# Substitutions in a nanobody against a Leptospira WGR domain protein

The target, a WGR domain protein from Leptospira: MKHHLTYKDDKSDKFWNIEVSGTSFTVTYGKTGTAGQTSVKDFDTEEKCLKEVQKLLSEKLKKGYMEGEERASSAPVAKKMHRRKSRR

The starting nanobody, numbered sequentially rather than by an antibody scheme: QVQLVESGGGLVQAGGSLRLSCAASGRTSSISWMGWFRQAQGKEREFVATINWSNRRPYYTNSVKGRFTISRDDATNTVYLQMNSLKPEDTAIYYCAALLRRGPDMTVGIDEMDYWGQGTQVTVSS

The two are predicted to dock like this:
Amino acid sequence: MKHHLTYKDDKSDKFWNIEVSGTSFTVTYGKTGTAGQTSVKDFDTEEKCLKEVQKLLSEKLKKGYMEGEERASSAPVAKKMHRRKSRR
Amino acid sequence: QVQLVESGGGLVQAGGSLRLSCAASGRTSSISWMGWFRQAQGKEREFVATINWSNRRPYYTNSVKGRFTISRDDATNTVYLQMNSLKPEDTAIYYCAALLRRGPDMTVGIDEMDYWGQGTQVTVSS
């Protein structure tokens, strides 16, 4: 499961990516166009990992981050629904 | 306390390979993660790779995936970074770092590491 989020306004142009692997996730973040920083968090269960991922996604979206066009969310359906092919 | 000693840095031409080693000593029984960070001149120190000590699962920053491999020697508290297909932008001081176990939900990243090595210089000429 991967999510690519961006935030852009007059002062900022930055990204935030999260990728889940089993019981862990990796976040990469920084100024758009740079490698950014990377953090890894590990959990004792997949359930705890996914719960934290959903929490972080919610927080970023509330702060004004937008789902990136380069990757659709894990749900193949959401916001781009006048398109249909990408996950569907 | 834990001491980390890196070795294996040097000068190499683009396309070449180097293998870094990091030996951990001291009170190492609580190590939960080890990893590599790097700092190029004029830039912030950045994450390169980490390995979970118990399950040996590796994680990499995107720019090194497919070229670098982090591994652990099963017999020792030594971690390696095999660096292949080196590019000039890989030039940096490479730092080994260790994170001690504090609980079930650990974050690994530049601000979380407990111990750092002294660093070893890797220079990739074009």
């Amino acid at each position: 499961m991967k999510h690519h989020l961006t935030y852009k306004d007059d002062k900022s142009d930055k990204f935030w990516n999260i990728e889940v692997s089993g019981t862990s996730f990796t976040v990469t973040y920084g100024k758009t166009g740079t490698a950014g920083q990377t953090s890894v968090k590990d959990f004792d269960t997949e359930e705890k990992c996914l719960k934290e991922v959903q929490k972080l996604l919610s927080e970023k979206l509330k702060k004004g981050y937008m789902e990136g066009e380069e990757r659709a969310s894990s749900a193949p359906v959401a916001k781009k629904m006048h398109r249909r092919k990408s996950r569907r | 306390q834990v001491q980390l000693v890196e070795s294996g840095g040097g000068l190499v031409q683009a396309g070449g390979s180097l293998r870094l080693s990091c030996a951990a000593s001291g009170r190492t029984s609580s190590i939960s993660w080890m990893g590599w960070f790097r700092q190029a001149q004029g830039k912030e120190r950045e994450f390169v790779a980490t390995i979970n000590w118990s399950n040996r699962r590796p994680y990499y920053t995107n720019s090194v995936k497919g070229r670098f491999t982090i591994s652990r020697d099963d017999a020792t508290n030594t971690v390696y970074l095999q660096m292949n297909s080196l590019k000039p932008e890989d030039t940096a001081i490479y730092y080994c770092a260790a994170l001690l176990r504090r609980g079930p939900d650990m974050t690994v990243g530049i601000d979380e590491m407990d111990y750092w090595g002294q660093g070893t210089q890797v220079t990739v000429s074009s």

All structures and binding changes here were computed, not measured.

The site lay mainly on the target's strands, around E19 to T28 and Q37 to D42, and extended to loop residues F43 and D44. The binder's CDR3 ran alongside, with M106 and V108 making backbone hydrogen bonds to target D42 and V40. Binder W33 in CDR1 and Y59 in CDR2 both rested on target V40. From the framework, R45 bonded to target Q37, F47 lay against target T38, and K65 formed a salt bridge with target E19.

Each mutant was built on the best design so far, called the working design, and compared with it.

## Y59L and D105E

Binder Y59 hydrogen-bonded to target S24 and rested against S24 and V40. Binder D105 lay on target F43, close to the like charge of D44. Predicted binding by the Y59L/D105E mutant trailed far behind that of the starting design.

No reliable pose emerged. Leucine lacks tyrosine's ring and hydroxyl, and glutamate kept a negative charge beside an acidic patch, so either could have contributed.

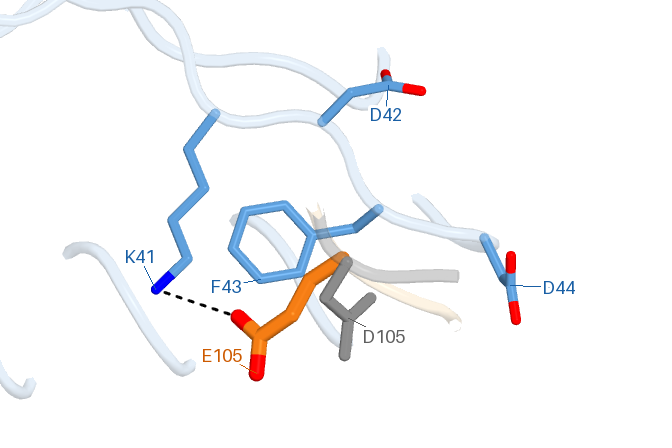
D105E near target K41, D42, F43 and D44, with the old side chain gray, the new one orange and target residues blue. Throughout, dashed lines are the polar contacts of just the one model drawn; the description keeps to bonds found in a majority of the models.

## P104K and D105P

Binder P104 only grazed target D42, F43 and D44, while D105 sat on F43 near D44. Taken together, P104K and D105P appeared to favor binding in the model.

K104 formed a salt bridge with target D42 and lay against F43 and D44, and P105 packed against target K41 and F43. Adding a positive charge while removing a negative one probably suited this acidic patch. Both substitutions entered the working design.

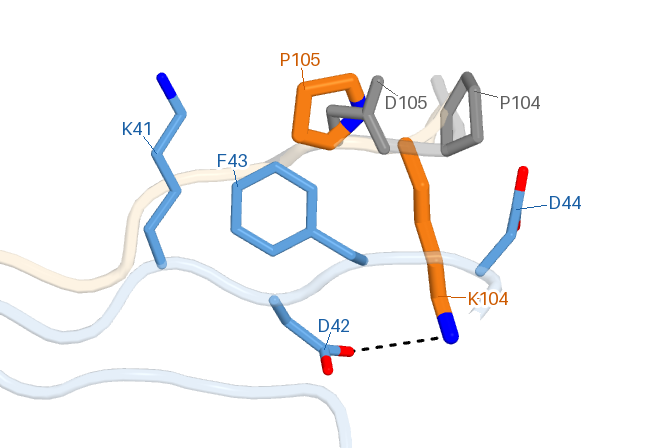
P104K and D105P beside target K41 to D44.

## T107L and I110F

In CDR3, T107 lightly brushed target S39, V40 and K41, and I110 was by now only just reaching target Q37. Set against the working design, the T107L/I110F mutant was predicted to be a much weaker binder.

Its pose was uncertain. The larger side chains may have crowded the pairing between CDR3 and the target strand.

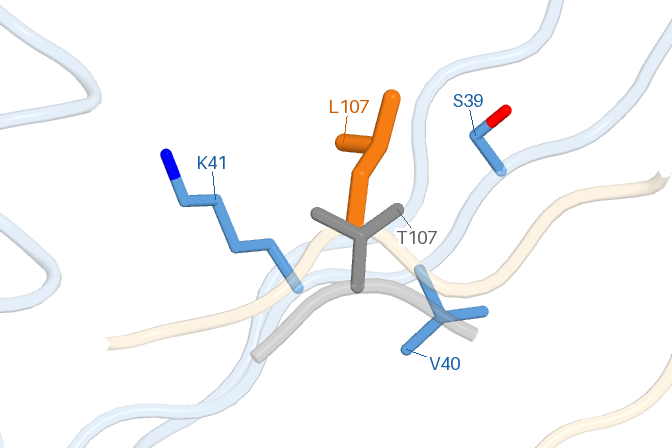
T107L beside target S39, V40 and K41.

## Y59W and V108L

Binder Y59 bonded to target S24 and shared target V40 with binder V108, which gripped it through both backbone and side chain. When introduced, Y59W and V108L severely impaired predicted binding.

The complex could not be modelled confidently. Tryptophan is bulkier than tyrosine, and leucine lacks the beta branching that favors an extended backbone, but their effects could not be separated.

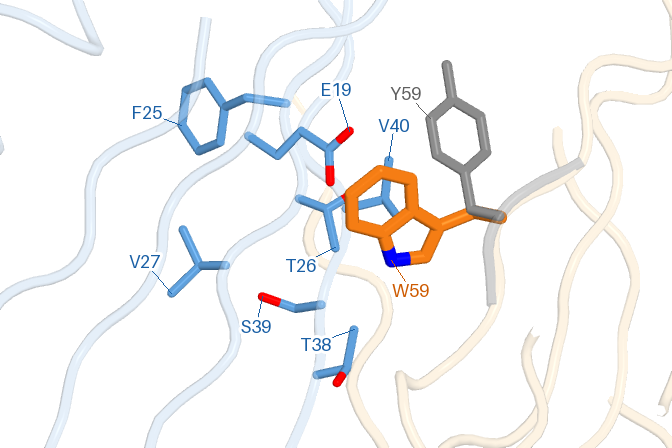
Y59W laid onto the earlier design's pose, near target E19, T26, T38 and V40.

## K104H and M106F

Binder K104 held the salt bridge to target D42 and touched F43 and D44, while M106 paired with the D42 backbone. Modelled binding by the K104H/M106F mutant fell far short of the working design's.

No dependable pose was found. Histidine is mostly neutral at physiological pH and would be a poor salt-bridge partner, while a rigid ring at 106 may have been hard to accommodate.

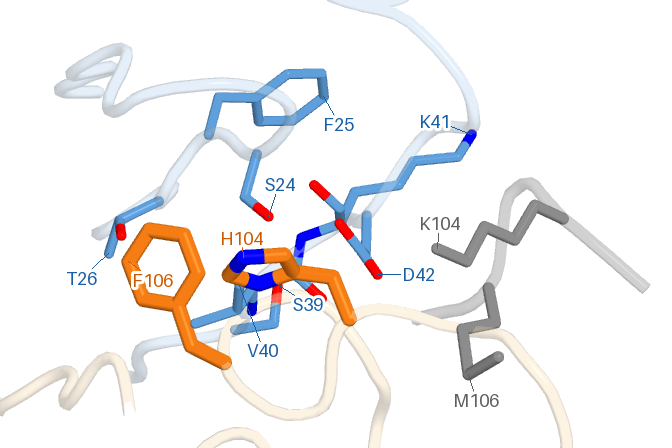
K104H and M106F laid onto the earlier design's pose, near target S24 to T26 and S39 to D42.

## Y59W and T107S

Binder Y59 contacted target S24 and V40, and T107 skimmed target S39 to K41. As a pair, Y59W and T107S appeared to strongly disfavor binding in the prediction.

W59 spread across target S21, S24, F25, T26 and V40 but lost the hydrogen bond to S24. S107 made only slight contact, and binder R57 gained a bond to the target's S21 backbone. Both mutants containing W59 fared badly, suggesting that broader packing could not replace tyrosine's fit, although neither tested it alone.

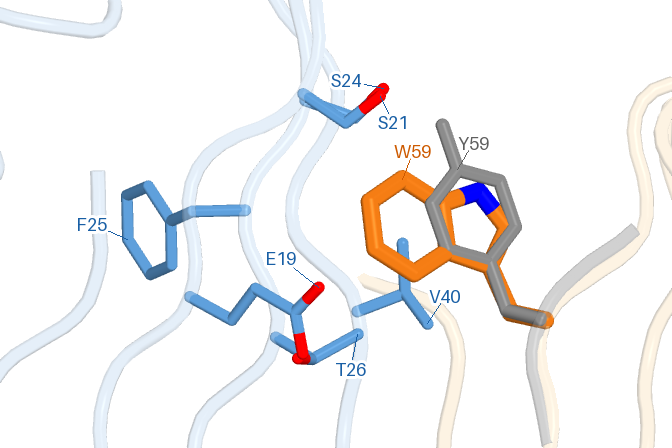
Y59W among target E19, S21, S24, F25, T26 and V40.

## V108I and I110V

Binder V108 paired with the backbone of target V40 and touched its side chain, whereas I110 scarcely met target Q37. Compared with the working design, the V108I/I110V mutant was a stronger binder by prediction.

I108 and V110 kept the same contacts, which therefore did not explain the gain. Both residues remained hydrophobic and beta-branched, so a subtle change in fit was plausible. Both were carried forward.

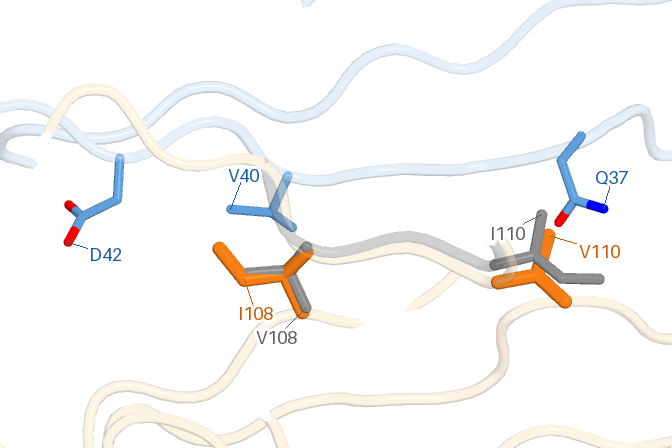
V108I and I110V with target Q37, V40 and D42.

## W33Y and R57K

Binder W33 had lain against target V40 and D42 in the starting design, and R57 made only glancing contact with target S21 and G22. Introducing W33Y and R57K improved computed binding.

Y33 packed against target D42 and hydrogen-bonded to it. K57 settled against target S21, bonding to its side chain and backbone, while binder Y59 gave up contacts it had been making with that serine. Better-placed hydrogen-bond donors probably accounted for the gain, and both substitutions joined the working design.

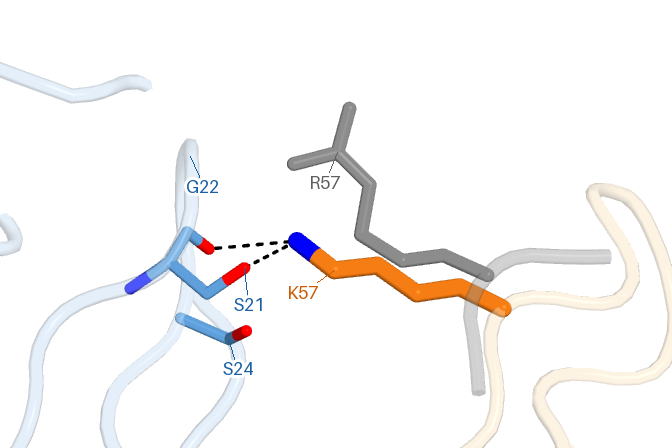
R57K beside target S21, G22 and S24.

## K104P and P105V

Binder K104 lay along target D42 to D44 with its salt bridge to D42, and P105 rested on target K41 and F43. Predicted binding by the K104P/P105V mutant trailed that of the working design.

V105 kept proline's contacts, P104 touched target D44 and bonded to its backbone, and binder N52 gained a bond to target D42. However, the salt bridge at 104 disappeared, as did that between binder K65 and target E19. The lost charge pairing likely outweighed the new hydrogen bonds.

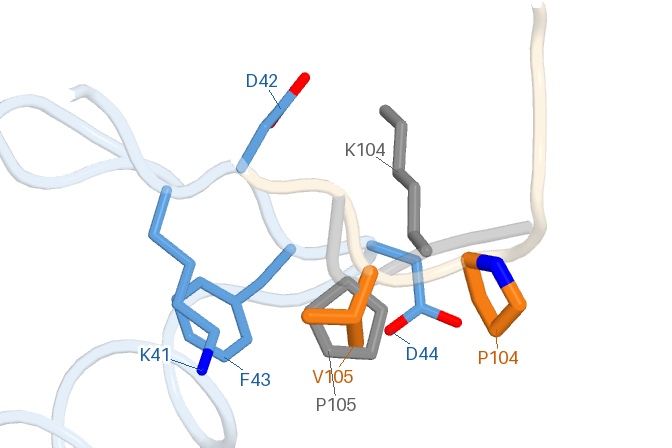
K104P and P105V beside target K41 to D44.

## Y33V and T50S

Binder Y33 was bonded to and packed against target D42, while T50 in CDR2 had no consistent target contact. Together, Y33V and T50S appeared to disfavor modelled binding heavily.

Neither new residue held steady contact with the target. Binder I108 gained a backbone bond to target S39, but binder F47 lost one to target Q37. Valine was probably too short to reach D42 and had no donor to offer, though an indirect effect of T50S remained possible.

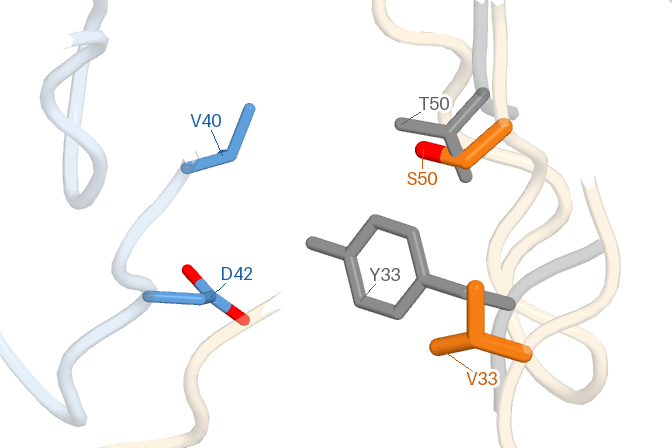
Y33V and T50S with target V40 and D42.

## K104R and I108V

Binder K104 supplied the salt bridge to target D42, and I108 both paired with and packed against target V40. Set against the working design, the K104R/I108V mutant was predicted to be a roughly equivalent binder.

R104 reproduced lysine's contacts, suggesting that either long, positive side chain could serve. V108 retained the backbone bond but lost the packing on V40. The working design kept K104 and I108.

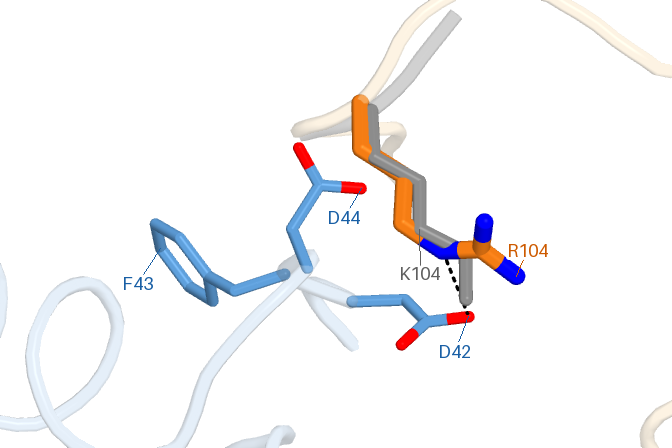
K104R beside target D42, F43 and D44.

## Y59K and G109T

Binder Y59 lay over target S24 and V40, bonding to the serine, and G109 passed lightly by target T38 and S39. When introduced, Y59K and G109T greatly impaired predicted binding.

The mutant's placement was unreliable. Lysine offers no flat ring to set against V40, and threonine may have needed room or backbone angles that glycine's position did not allow.

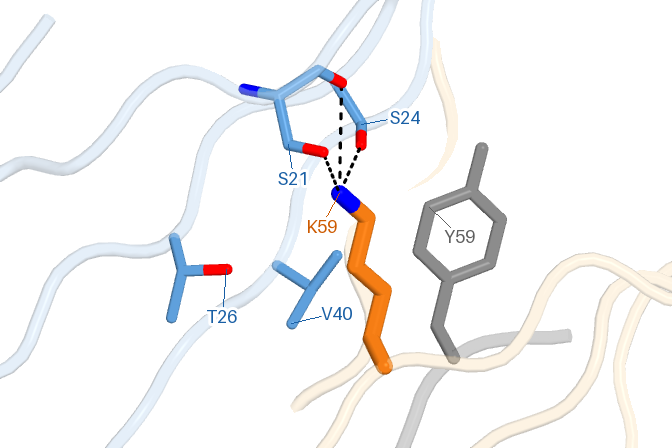
Y59K near target S21, S24, T26 and V40.

## Y33Q and K57Q

Binder Y33 hydrogen-bonded to target D42, and K57 to target S21, each also packing against its partner. Computed binding by the Y33Q/K57Q mutant lagged far behind the working design's.

No convincing pose resulted. Glutamine can donate hydrogen bonds, so polarity alone seemed insufficient, and reach, shape or charge may have mattered at one or both positions.

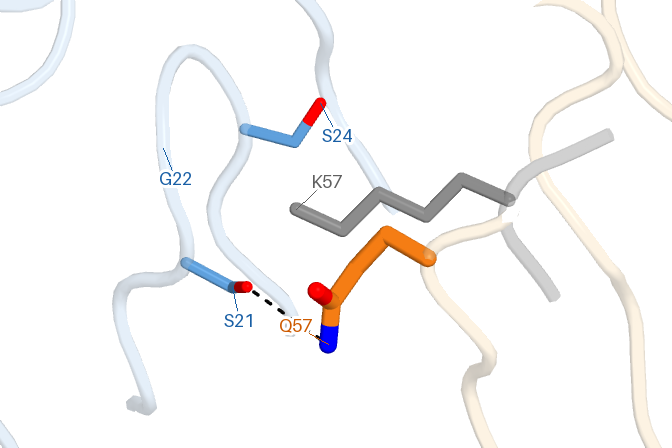
K57Q near target S21, G22 and S24.

## Y33F and Y59H

Binder Y33 and Y59 hydrogen-bonded to target D42 and S24 respectively, and Y59 also touched target V40. In combination, Y33F and Y59H appeared to disfavor binding in the model.

F33 still rested on target D42 and H59 on target V40, but neither kept its hydrogen bond, and binder F47 lost its backbone bond to target Q37. The decline was milder than in other mutants that replaced these tyrosines, suggesting that similarly sized rings preserved some of the fit while one or both hydroxyls added to it.

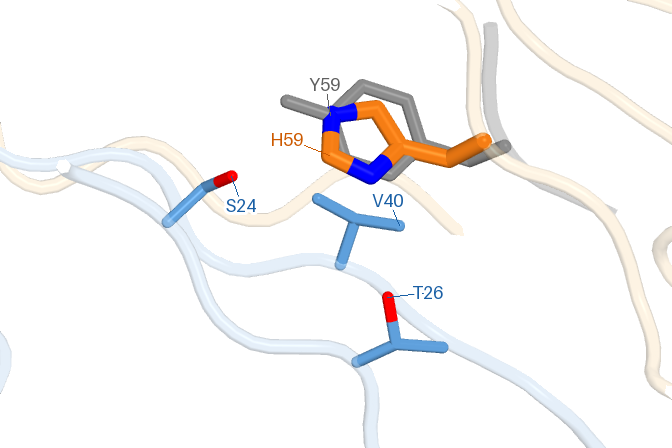
Y59H near target S24, T26 and V40.

## Y33R and T107S

Binder Y33 bonded to and lay against target D42, and T107 just brushed target S39 to K41. Relative to the working design, the Y33R/T107S mutant was expected to be a far weaker binder.

Its pose could not be established. Arginine might have paired with D42, but binder K104 already did so, and a second positive charge may have competed with it. T107S, which removed a beta branch, had also appeared in an earlier poorly scoring mutant and could have shared the blame.

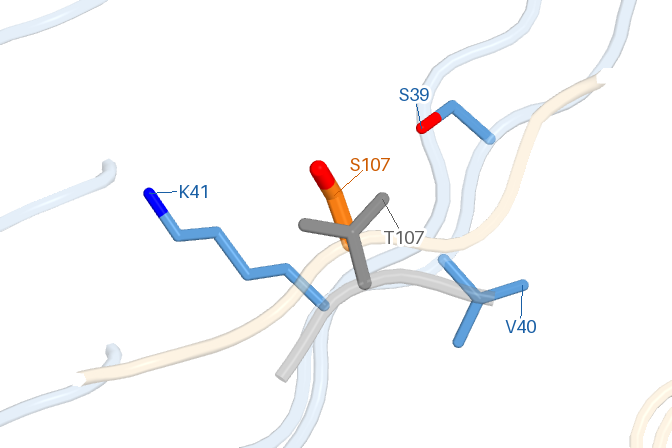
T107S beside target S39, V40 and K41.

## Y33R and G109A

Binder Y33 engaged target D42 through its ring and hydroxyl, while G109 made faint contact with target T38 and S39. Introducing Y33R and G109A sharply impaired predicted binding.

The model gave no trustworthy pose. Both mutants with R33 did poorly, but so did both that gave position 109 a side chain, leaving either substitution a plausible cause.

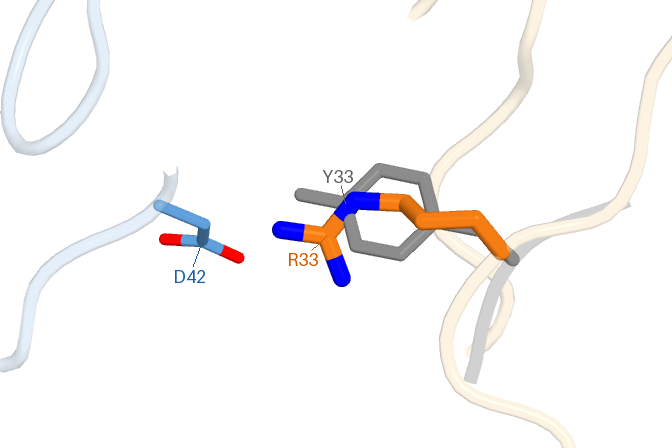
Y33R laid onto the earlier design's pose, beside target D42.

## The final design

The best design carried W33Y, R57K, P104K, D105P, V108I and I110V. It was predicted to bind far better than the starting nanobody, with a confidently modelled interface.

Its sequence: QVQLVESGGGLVQAGGSLRLSCAASGRTSSISYMGWFRQAQGKEREFVATINWSNRKPYYTNSVKGRFTISRDDATNTVYLQMNSLKPEDTAIYYCAALLRRGKPMTIGVDEMDYWGQGTQVTVSS

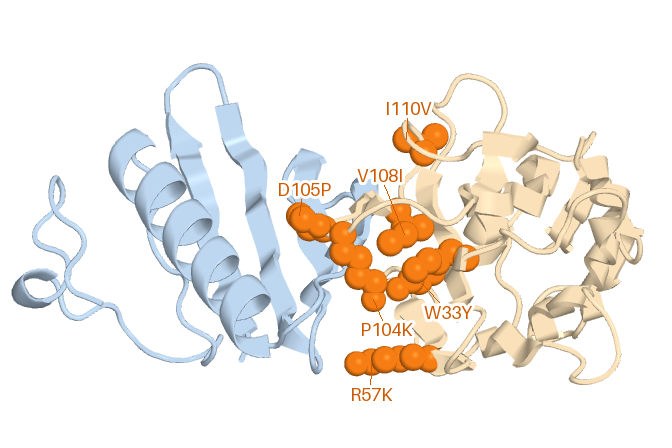
The final complex, with the target pale blue, the binder pale orange and side chains that differ from the start shown as orange spheres.

## What this target wants from a binder

The predictions favored a CDR3 paired with the target strand, through the backbones of binder M106 and I108 to target D42 and V40. They favored isoleucine or valine at binder position 108, and lysine or arginine at 104 to meet target D42. Proline at 105 suited target K41 and F43 without placing an acid near D44.

Beside the CDR3, they favored tyrosines at binder positions 33 and 59, combining ring packing with hydrogen bonds to target D42 and S24, and lysine at 57 for target S21. The framework completed the modelled interface, with R45 and F47 bonding to target Q37, T61 to target T38, and K65 to target E19.

The predictions argued against replacing either tyrosine, removing the positive charge at 104, enlarging M106, T107, G109 or position 110, and trimming T107 to serine. Because every substitution came with a partner, these cautions are inferences, best supported at binder positions 33 and 59, where several different replacements all accompanied weaker predicted binding once tyrosine was in place.